Student: The target is salivary cystatin-L2-like isoform X2 from Rhipicephalinae.

Target sequence: MKAVEMAHCTLASHALTTLLLLSSYANSALVGGWRKQDPHHNAGYLQLAHYVASSQTHGLKNYNTVVRLLEVSTQVVAGLNYRLIFTTARTNCVIGRVEYSPHVCRPVSESEHDITLFI

Starting minibinder: DEQEITVFINKDEEGNLSILSEEEAKEIAKEQAKNFRKSLREFLKNSGFSKKKKRKIRKLARKVLKEYEENPGGDLPKYSKDSKELLRLLRSN

Predicted complex (target, then binder):
């Protein structure tokens, strides 16, 4: 008795399979199969946020760094899509002089005249 | 001092990362909505649902997919409610 073979052989399985595929696209109340994740359950999510902070440097003299990871959603495609919501703050790490590191590049209390971040 | 940002990232099957613009994320969502419409048409054709029920499903799906294309991956209260109702209709007889 194999559960997979029984699921494939039932008379109702084709209609159920089609409905399940449609449900996958709208799973978690989101079309396209986006799933909300716990931001703190996987250190890889914070690492992705830091990757963005290190990579998105247009118009900046100093790196921004990640302060709080607020939301993570994932979507299964041929690989994986992420939607991250996080906060950033200006650091004392000068781009081109210091290699970005979350441990070295810490937030500073700086002027309210910060350069606007672009995504 | 802190600024909130939203970022989309693609990770392909080889592990390569790319940061997506909002426009790129919306274009992906449009293609996904197109594929969903195609799958929904095939499902409804074979469903045995009444004409009235099919009309209700199509109307709600159009609304849900429009909201998705405008804010992919977002958790809007209205979008969430409409998506749940669409799923309920698709599962019921």
């Amino acid at each position: 008795m194999k559960a997979v073979e029984m699921a494939h052989c039932t008379l109702a399985s084709h209609a159920l399979t089609t409905l399940l595929l449609l449900s996958s696209y709208a799973n978690s109340a989101l079309v396209g199969g986006w799933r909300k994740q716990d931001p703190h359950h996987n250190a890889g999510y914070l690492q992705l946020a830091h990757y963005v902070a290190s990579s998105q440097t247009h118009g900046l003299k100093n790196y921004n760094t990640v302060v709080r990871l607020l939301e993570v959603s994932t979507q299964v495609v041929a690989g994986l899509n992420y939607r991250l919501i996080f906060t950033t703050a200006r650091t004392n790490c000068v781009i081109g002089r210091v290699e970005y590191s979350p441990h070295v590049c810490r937030p500073v209390s700086e002027s309210e005249h910060d350069i606007t971040l672009f995504i | 001092d802190e600024q909130e940002i939203t970022v989309f990232i693609n990770k392909d099957e080889e592990g390569n990362l790319s940061i997506l613009s909002e426009e790129e994320a919306k274009e992906i969502a449009k293609e996904q909505a197109k594929n969903f419409r195609k799958s929904l048409r095939e499902f409804l054709k074979n469903s045995g649902f009444s004409k009235k029920k099919k009309r209700k499903i199509r109307k709600l799906a159009r609304k849900v997919l429009k909201e998705y294309e405008e804010n992919p991956g977002g958790d809007l209260p209205k979008y969430s409610k409409d998506s749940k109702e669409l799923l309920r209709l698709l599962r019921s007889n």

Tutor: The structures and binding effects are all computed, and would take experiments to confirm.

Student: What does Glu2→His + Ile9→Tyr + Phe36→Ile do to the binder?

Tutor: It is predicted to weaken binding greatly, and no reliable bound structure emerges. In the starting design, Glu2 forms a salt bridge with target Arg68, while Ile9 rests against target Leu48, Val52, Tyr82 and Leu84. Phe36 has no consistent contact. Tyrosine may be too bulky for the hydrophobic site around Ile9, but the three effects can't be separated.

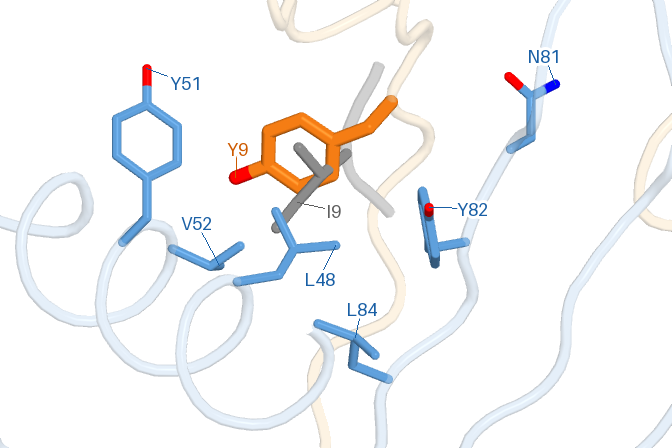
Ile9→Tyr near target Leu48, Val52, Tyr82 and Leu84, with the old side chain gray, the new one orange and target residues blue. In every panel, a dashed line is a polar contact in that particular model; the text counts only contacts that most of the models share.

Student: What about Gln3→Glu + Lys11→Gln + Leu87→Glu?

Tutor: This design ranks higher and becomes the current lead. Glu3 keeps the backbone pairing with target Thr88. Gln11 keeps its own with target Leu80, and adds a hydrogen bond to target Tyr82, which lysine only leaned against. Glu87 grazes target Tyr25, where leucine made no lasting contact, and binder Phe43 gains target Ala15 and Leu16. The new hydrogen bond may help, though no mutation can be credited individually.

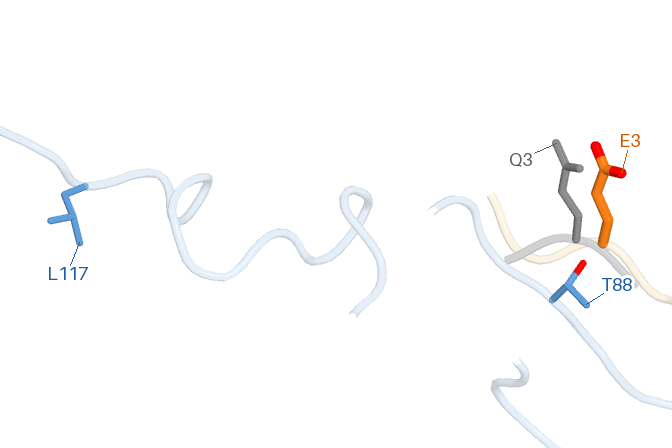
Gln3→Glu with target Thr88 and Leu117.

Student: And adding Val7→Ala to that?

Tutor: It is expected to enhance affinity greatly, so it joins the previous three mutations in the current lead. Valine, in the binder's first strand, touches target Val52 and Phe86. Alanine gives up Phe86 but keeps Val52 and the backbone pairing with target Leu84. Binder Ile9 now reaches target Tyr51, binder Phe36 meets target Leu16, and binder Glu87 hydrogen-bonds to target Ser23, although binder Thr6 and Phe43 lose some packing. The smaller side chain may let the surrounding interface settle more comfortably.

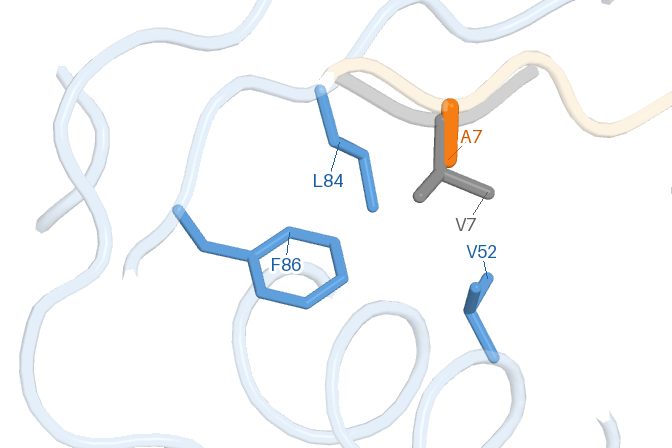
Val7→Ala with target Val52, Leu84 and Phe86.

Student: How does Glu2→Ile + Glu4→Ile + Pro72→Ile compare?

Tutor: It ranks far lower than the current lead, and the binder shifts. Ile2 can't form the salt bridge to target Arg68. Glu4 lies against target Leu70 and Ile85, whereas Ile4 leaves Leu70 and only brushes Ile85 and its neighbors. The backbone hydrogen bond from binder position 72 moves from target Arg83 to Gln75, and binder Gln32 loses its bond to Gln75. The added hydrophobicity apparently doesn't make up for the displaced contacts.

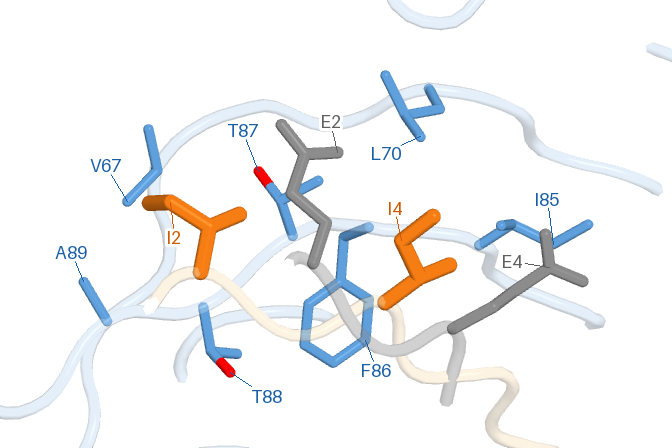
Glu2→Ile + Glu4→Ile with target Val67, Leu70, Ile85 and Thr87.

Student: What happens with Leu65→Phe?

Tutor: The design is predicted to bind much more weakly. Either side chain, on the binder's second helix, touches target Val31, so the ring gains no new partner. Meanwhile, binder Asp75 loses its salt bridge with target Lys36, binder Pro72 its backbone bond to target Arg83, and binder Phe36 its contact with target Leu16. The extra bulk may nudge neighboring parts of the binder out of place.

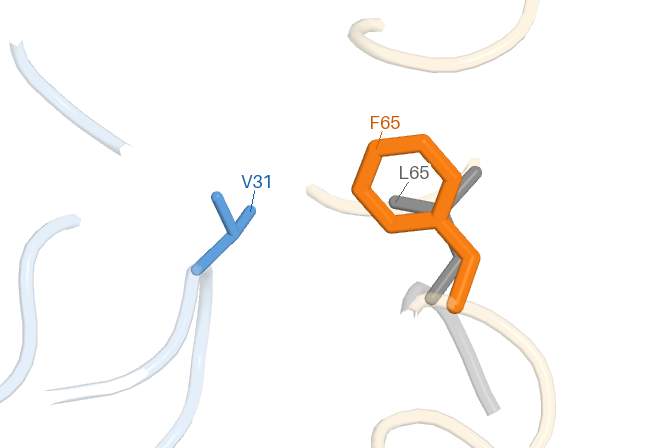
Leu65→Phe beside target Val31, with the old binder superimposed on the new pose.

Student: And Asn10→Thr + Asp12→Pro + Ser18→Ala?

Tutor: Expect a much weaker binder. Thr10 preserves the hydrogen bond to target Asn81, Pro12 only skims the target loop at Gly79, as aspartate does, and Ala18 loses serine's faint contact with target Tyr51. Despite a new backbone pairing between binder Glu13 and target Ala78, binder Ile9, Leu17 and Ile19 each lose a contact with target Tyr51 or Gln56. Proline restricts the backbone and might distort these two binder strands, but it isn't tested alone here.

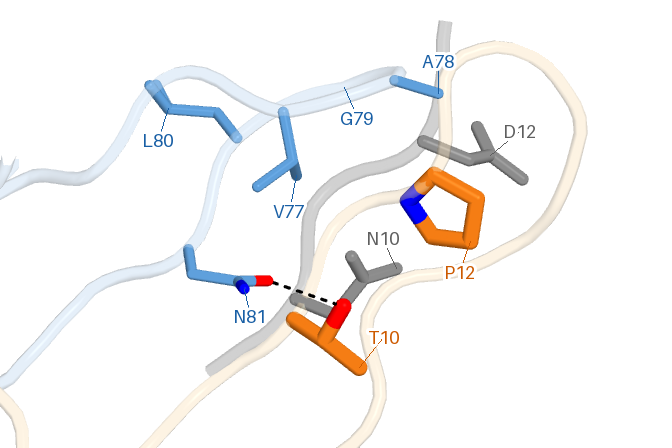
Asn10→Thr + Asp12→Pro with target Ala78, Gly79 and Asn81.

Student: Where does Ile5→Gln + Ala7→Val + Tyr79→Phe land?

Tutor: Far lower in the ranking. Gln5 keeps isoleucine's contacts with target Phe86 and adds a hydrogen bond to target Gln56. Val7 touches Phe86 again, and Phe79, like tyrosine, only grazes the target loop around Val31. However, binder Ile9 and Leu17 lose contacts with target Tyr51, and binder Ile19 leaves Gln56. This fits the earlier preference for alanine at position 7, though the other mutations may contribute.

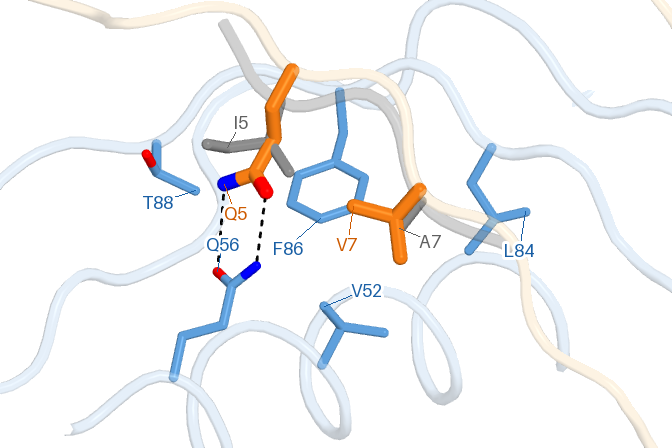
Ala7→Val + Ile5→Gln with target Val52, Gln56, Leu84 and Phe86.

Student: What does Leu40→Val do?

Tutor: It is predicted to weaken binding sharply. Leu40, in the binder's first helix, only just reaches target Leu16, and valine makes no stable contact. The binder shifts, its Phe36 leaving target Leu30 and its Leu65 and Tyr68 leaving target Val31. Valine is shorter and less suited to helices, so leucine may matter mainly by supporting the binder's own shape.

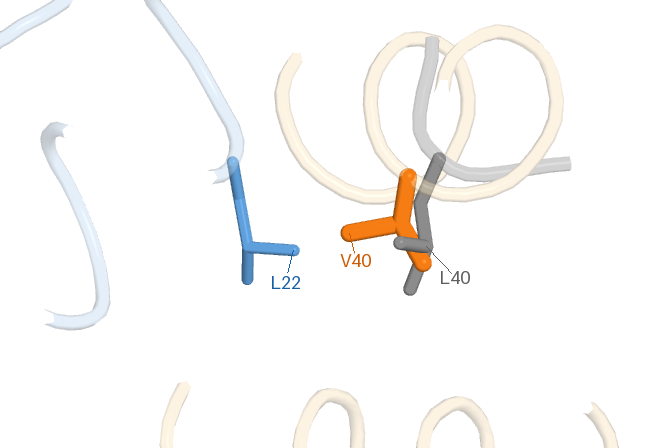
Leu40→Val near target Leu22, with the old binder superimposed on the new pose.

Student: How about Ile28→Tyr?

Tutor: That is expected to reduce affinity substantially. Ile28, also in the first helix, has no regular target partner, while tyrosine reaches target Val77. The binder moves, and its Phe36, Leu40 and Phe43 gather on target Leu19. Binder Gln32 loses its hydrogen bond to target Gln75, and Phe36 leaves target Leu16 and Val31. The new contacts seem to come at the price of a better arrangement.

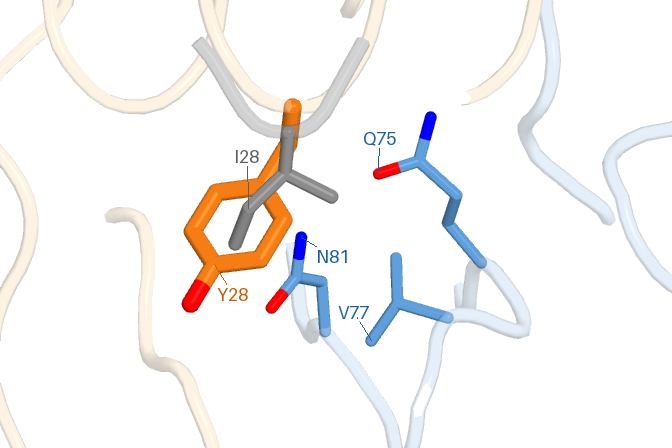
Ile28→Tyr with target Gln75, Val77 and Asn81.

Student: What is the prediction for Ala7→Val + Phe8→Tyr + Tyr68→Phe?

Tutor: Much weaker binding. Tyr8 stays against target Trp34 and Arg83 and gains a hydrogen bond to Arg83. Without its hydroxyl, binder residue 68 loses hydrogen bonds to target Trp34 and Gln75, and its ring also leaves Trp34. Val7 regains target Phe86, and binder Ile9 once more loses target Tyr51. Both the valine and the missing hydroxyl are plausible causes.

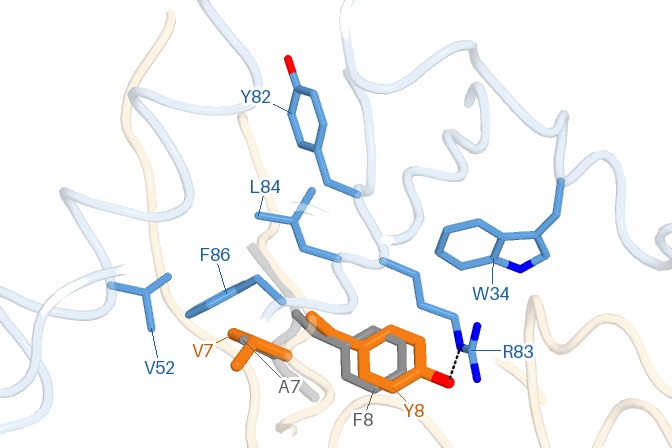
Ala7→Val + Phe8→Tyr with target Trp34, Val52, Arg83 and Phe86.

Student: And Ile5→Leu?

Tutor: It ranks far lower. Both residues pair with the backbone of target Phe86 and lie against it, so the contacts don't explain the drop. Isoleucine generally suits strands better than leucine, which is one possibility.

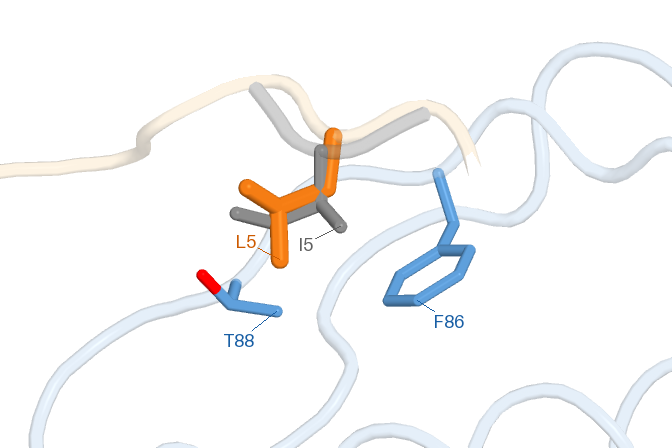
Ile5→Leu with target Phe86 and Thr88.

Student: What about Thr6→Ile + Phe8→Tyr + Tyr68→Phe?

Tutor: This design is predicted to bind far more weakly. Ile6 adds target Ile85 to threonine's contact with target Arg83, and Tyr8 again hydrogen-bonds to Arg83. Phe68 stays against target Trp34 this time, but still can't hydrogen-bond to it or to target Gln75. Binder Glu87 and Leu90 also let go of target Ser23 and Leu20. With Ala7 retained, suspicion falls on the lost hydroxyl, although Tyr68→Phe comes with Phe8→Tyr in both designs.

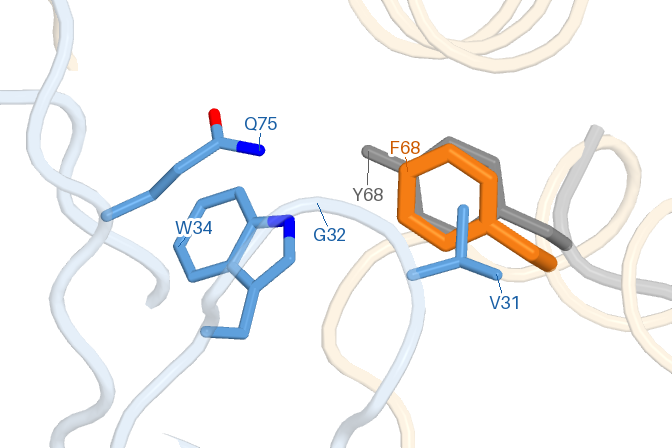
Tyr68→Phe with target Val31, Gly32, Trp34 and Gln75.

Student: How does Asn10→Phe + Glu13→Asp + Leu17→Tyr fare?

Tutor: It is expected to be a far weaker binder, with no dependable bound structure. In the current lead, Asn10 hydrogen-bonds to target Asn81, Glu13 touches target Ala78, and Leu17 sits against target Leu48 and Tyr51. Phenylalanine's side chain can't make that hydrogen bond, and two new rings may crowd the interface, but without a trustworthy structure that remains a guess.

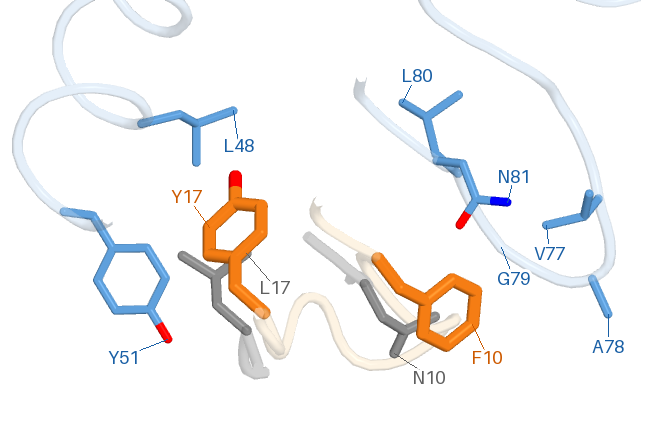
Asn10→Phe + Leu17→Tyr with target Leu48, Tyr51 and Asn81.

Student: And Asn10→Tyr + Leu20→Val + Asn46→Asp?

Tutor: These are expected to reduce affinity greatly. Tyr10 trades target Asn81 for contact with target Val77 and a hydrogen bond to the backbone of target Ala78. Val20 loses a light contact with Asn81, and Asp46 loses those with target Cys9 and Ser13. The binder shifts, giving up Gln32's bond to target Gln75 and some packing on target Val31. As with Ile28→Tyr, reaching Val77 accompanies a lower-ranked arrangement, though here any of the mutations could be responsible.

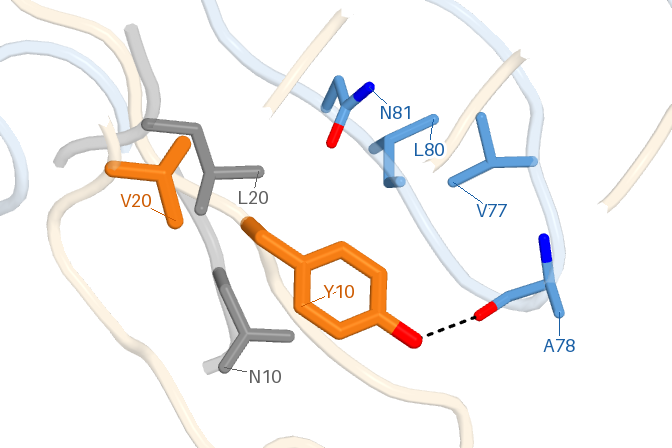
Asn10→Tyr + Leu20→Val near target Val77, Ala78 and Asn81, with the old binder superimposed on the new pose.

Student: What does Glu2→Ile do by itself?

Tutor: Even alone, it is predicted to weaken binding markedly. Glutamate forms a salt bridge with target Arg68, hydrogen-bonds to target Thr87, and lies against Thr87 and target Val67. Isoleucine retains only the packing on Thr87, and a few distant contacts rearrange. This loop position appears to need a side chain that complements the arginine's positive charge.

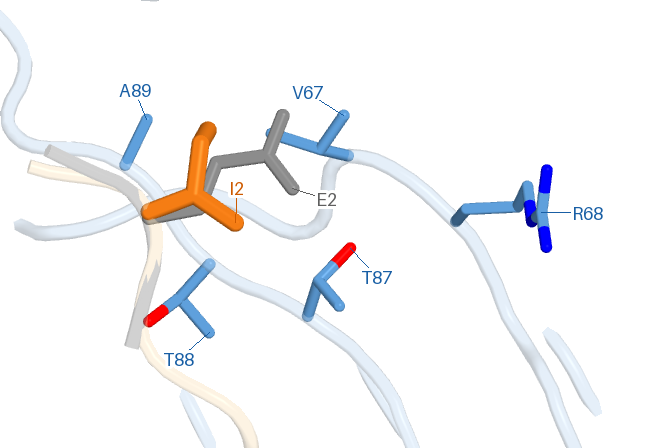
Glu2→Ile with target Val67, Arg68 and Thr87.

Student: And Glu4→Leu?

Tutor: It ranks much lower. Leucine keeps target Ile85 but loses target Leu70, and the binder shifts, with its Gen32 side chain leaving target Gln75 and its Phe36 and Leu65 leaving target Val31. Glutamate's longer reach may help it span Leu70 and Ile85, which neither leucine nor isoleucine does. Hydrophobic neighbors don't always call for a hydrophobic residue.

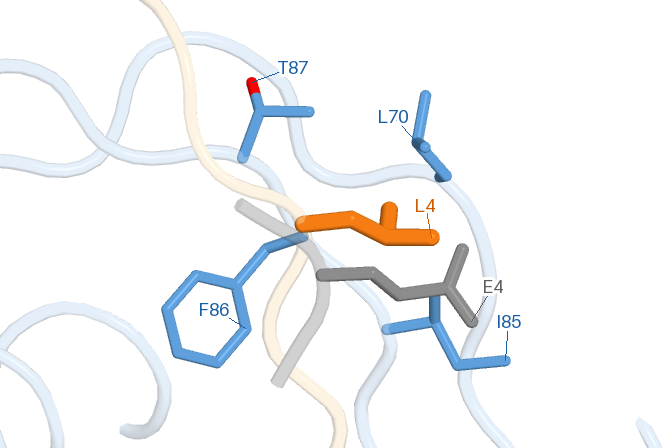
Glu4→Leu with target Leu70, Ile85, Phe86 and Thr87.

Student: Which design is best overall, and what does this target want?

Tutor: The best carries Gln3→Glu + Val7→Ala + Lys11→Gln + Leu87→Glu. It is predicted to bind much more tightly than the starting design, with a confidently modelled interface.

Final sequence: DEEEITAFINQDEEGNLSILSEEEAKEIAKEQAKNFRKSLREFLKNSGFSKKKKRKIRKLARKVLKEYEENPGGDLPKYSKDSKELERLLRSN

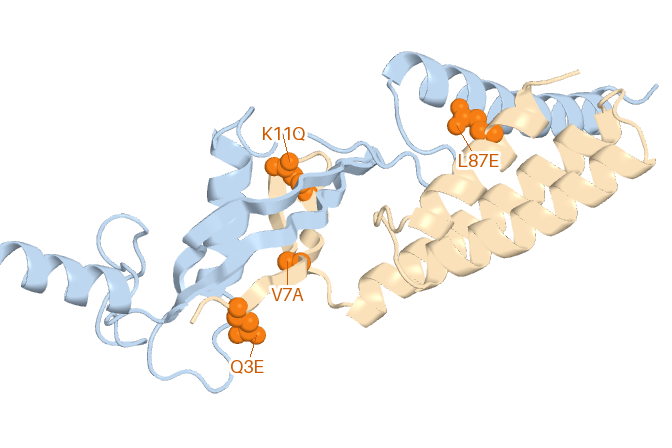
The final complex, with the target pale blue, the binder pale orange and side chains that differ from the start as orange spheres.

Tutor: The predictions favor a binder strand whose residues 3, 5, 7, 9 and 11 pair with the target backbone from Thr88 to Leu80. Single mutations give the clearest preferences: a small alanine at binder position 7, isoleucine at 5, an acidic glutamate at 2 facing target Arg68, and glutamate at 4 across target Leu70 and Ile85.

The favored design also sets aliphatic Ile9, Leu17 and Ile19 against the target helix around Tyr51, and polar Asn10 and Gln11 against target Asn81 and Tyr82. From the binder's helices, Phe36 and Leu65 cover target Val31, Gln32 hydrogen-bonds to target Gln75, and Tyr68 bonds to both Gln75 and target Trp34. Most of these side chains are changed only in combination or not at all, so their requirements are less certain.

The predictions disfavor hydrophobic replacements for binder Glu2 and Glu4, aromatic rings at 28 and 65, shortening Leu40, and probably removing the hydroxyl of Tyr68. They tend to reward keeping the binder seated on target Tyr51, Val31 and Gln75 over gaining a contact that displaces it.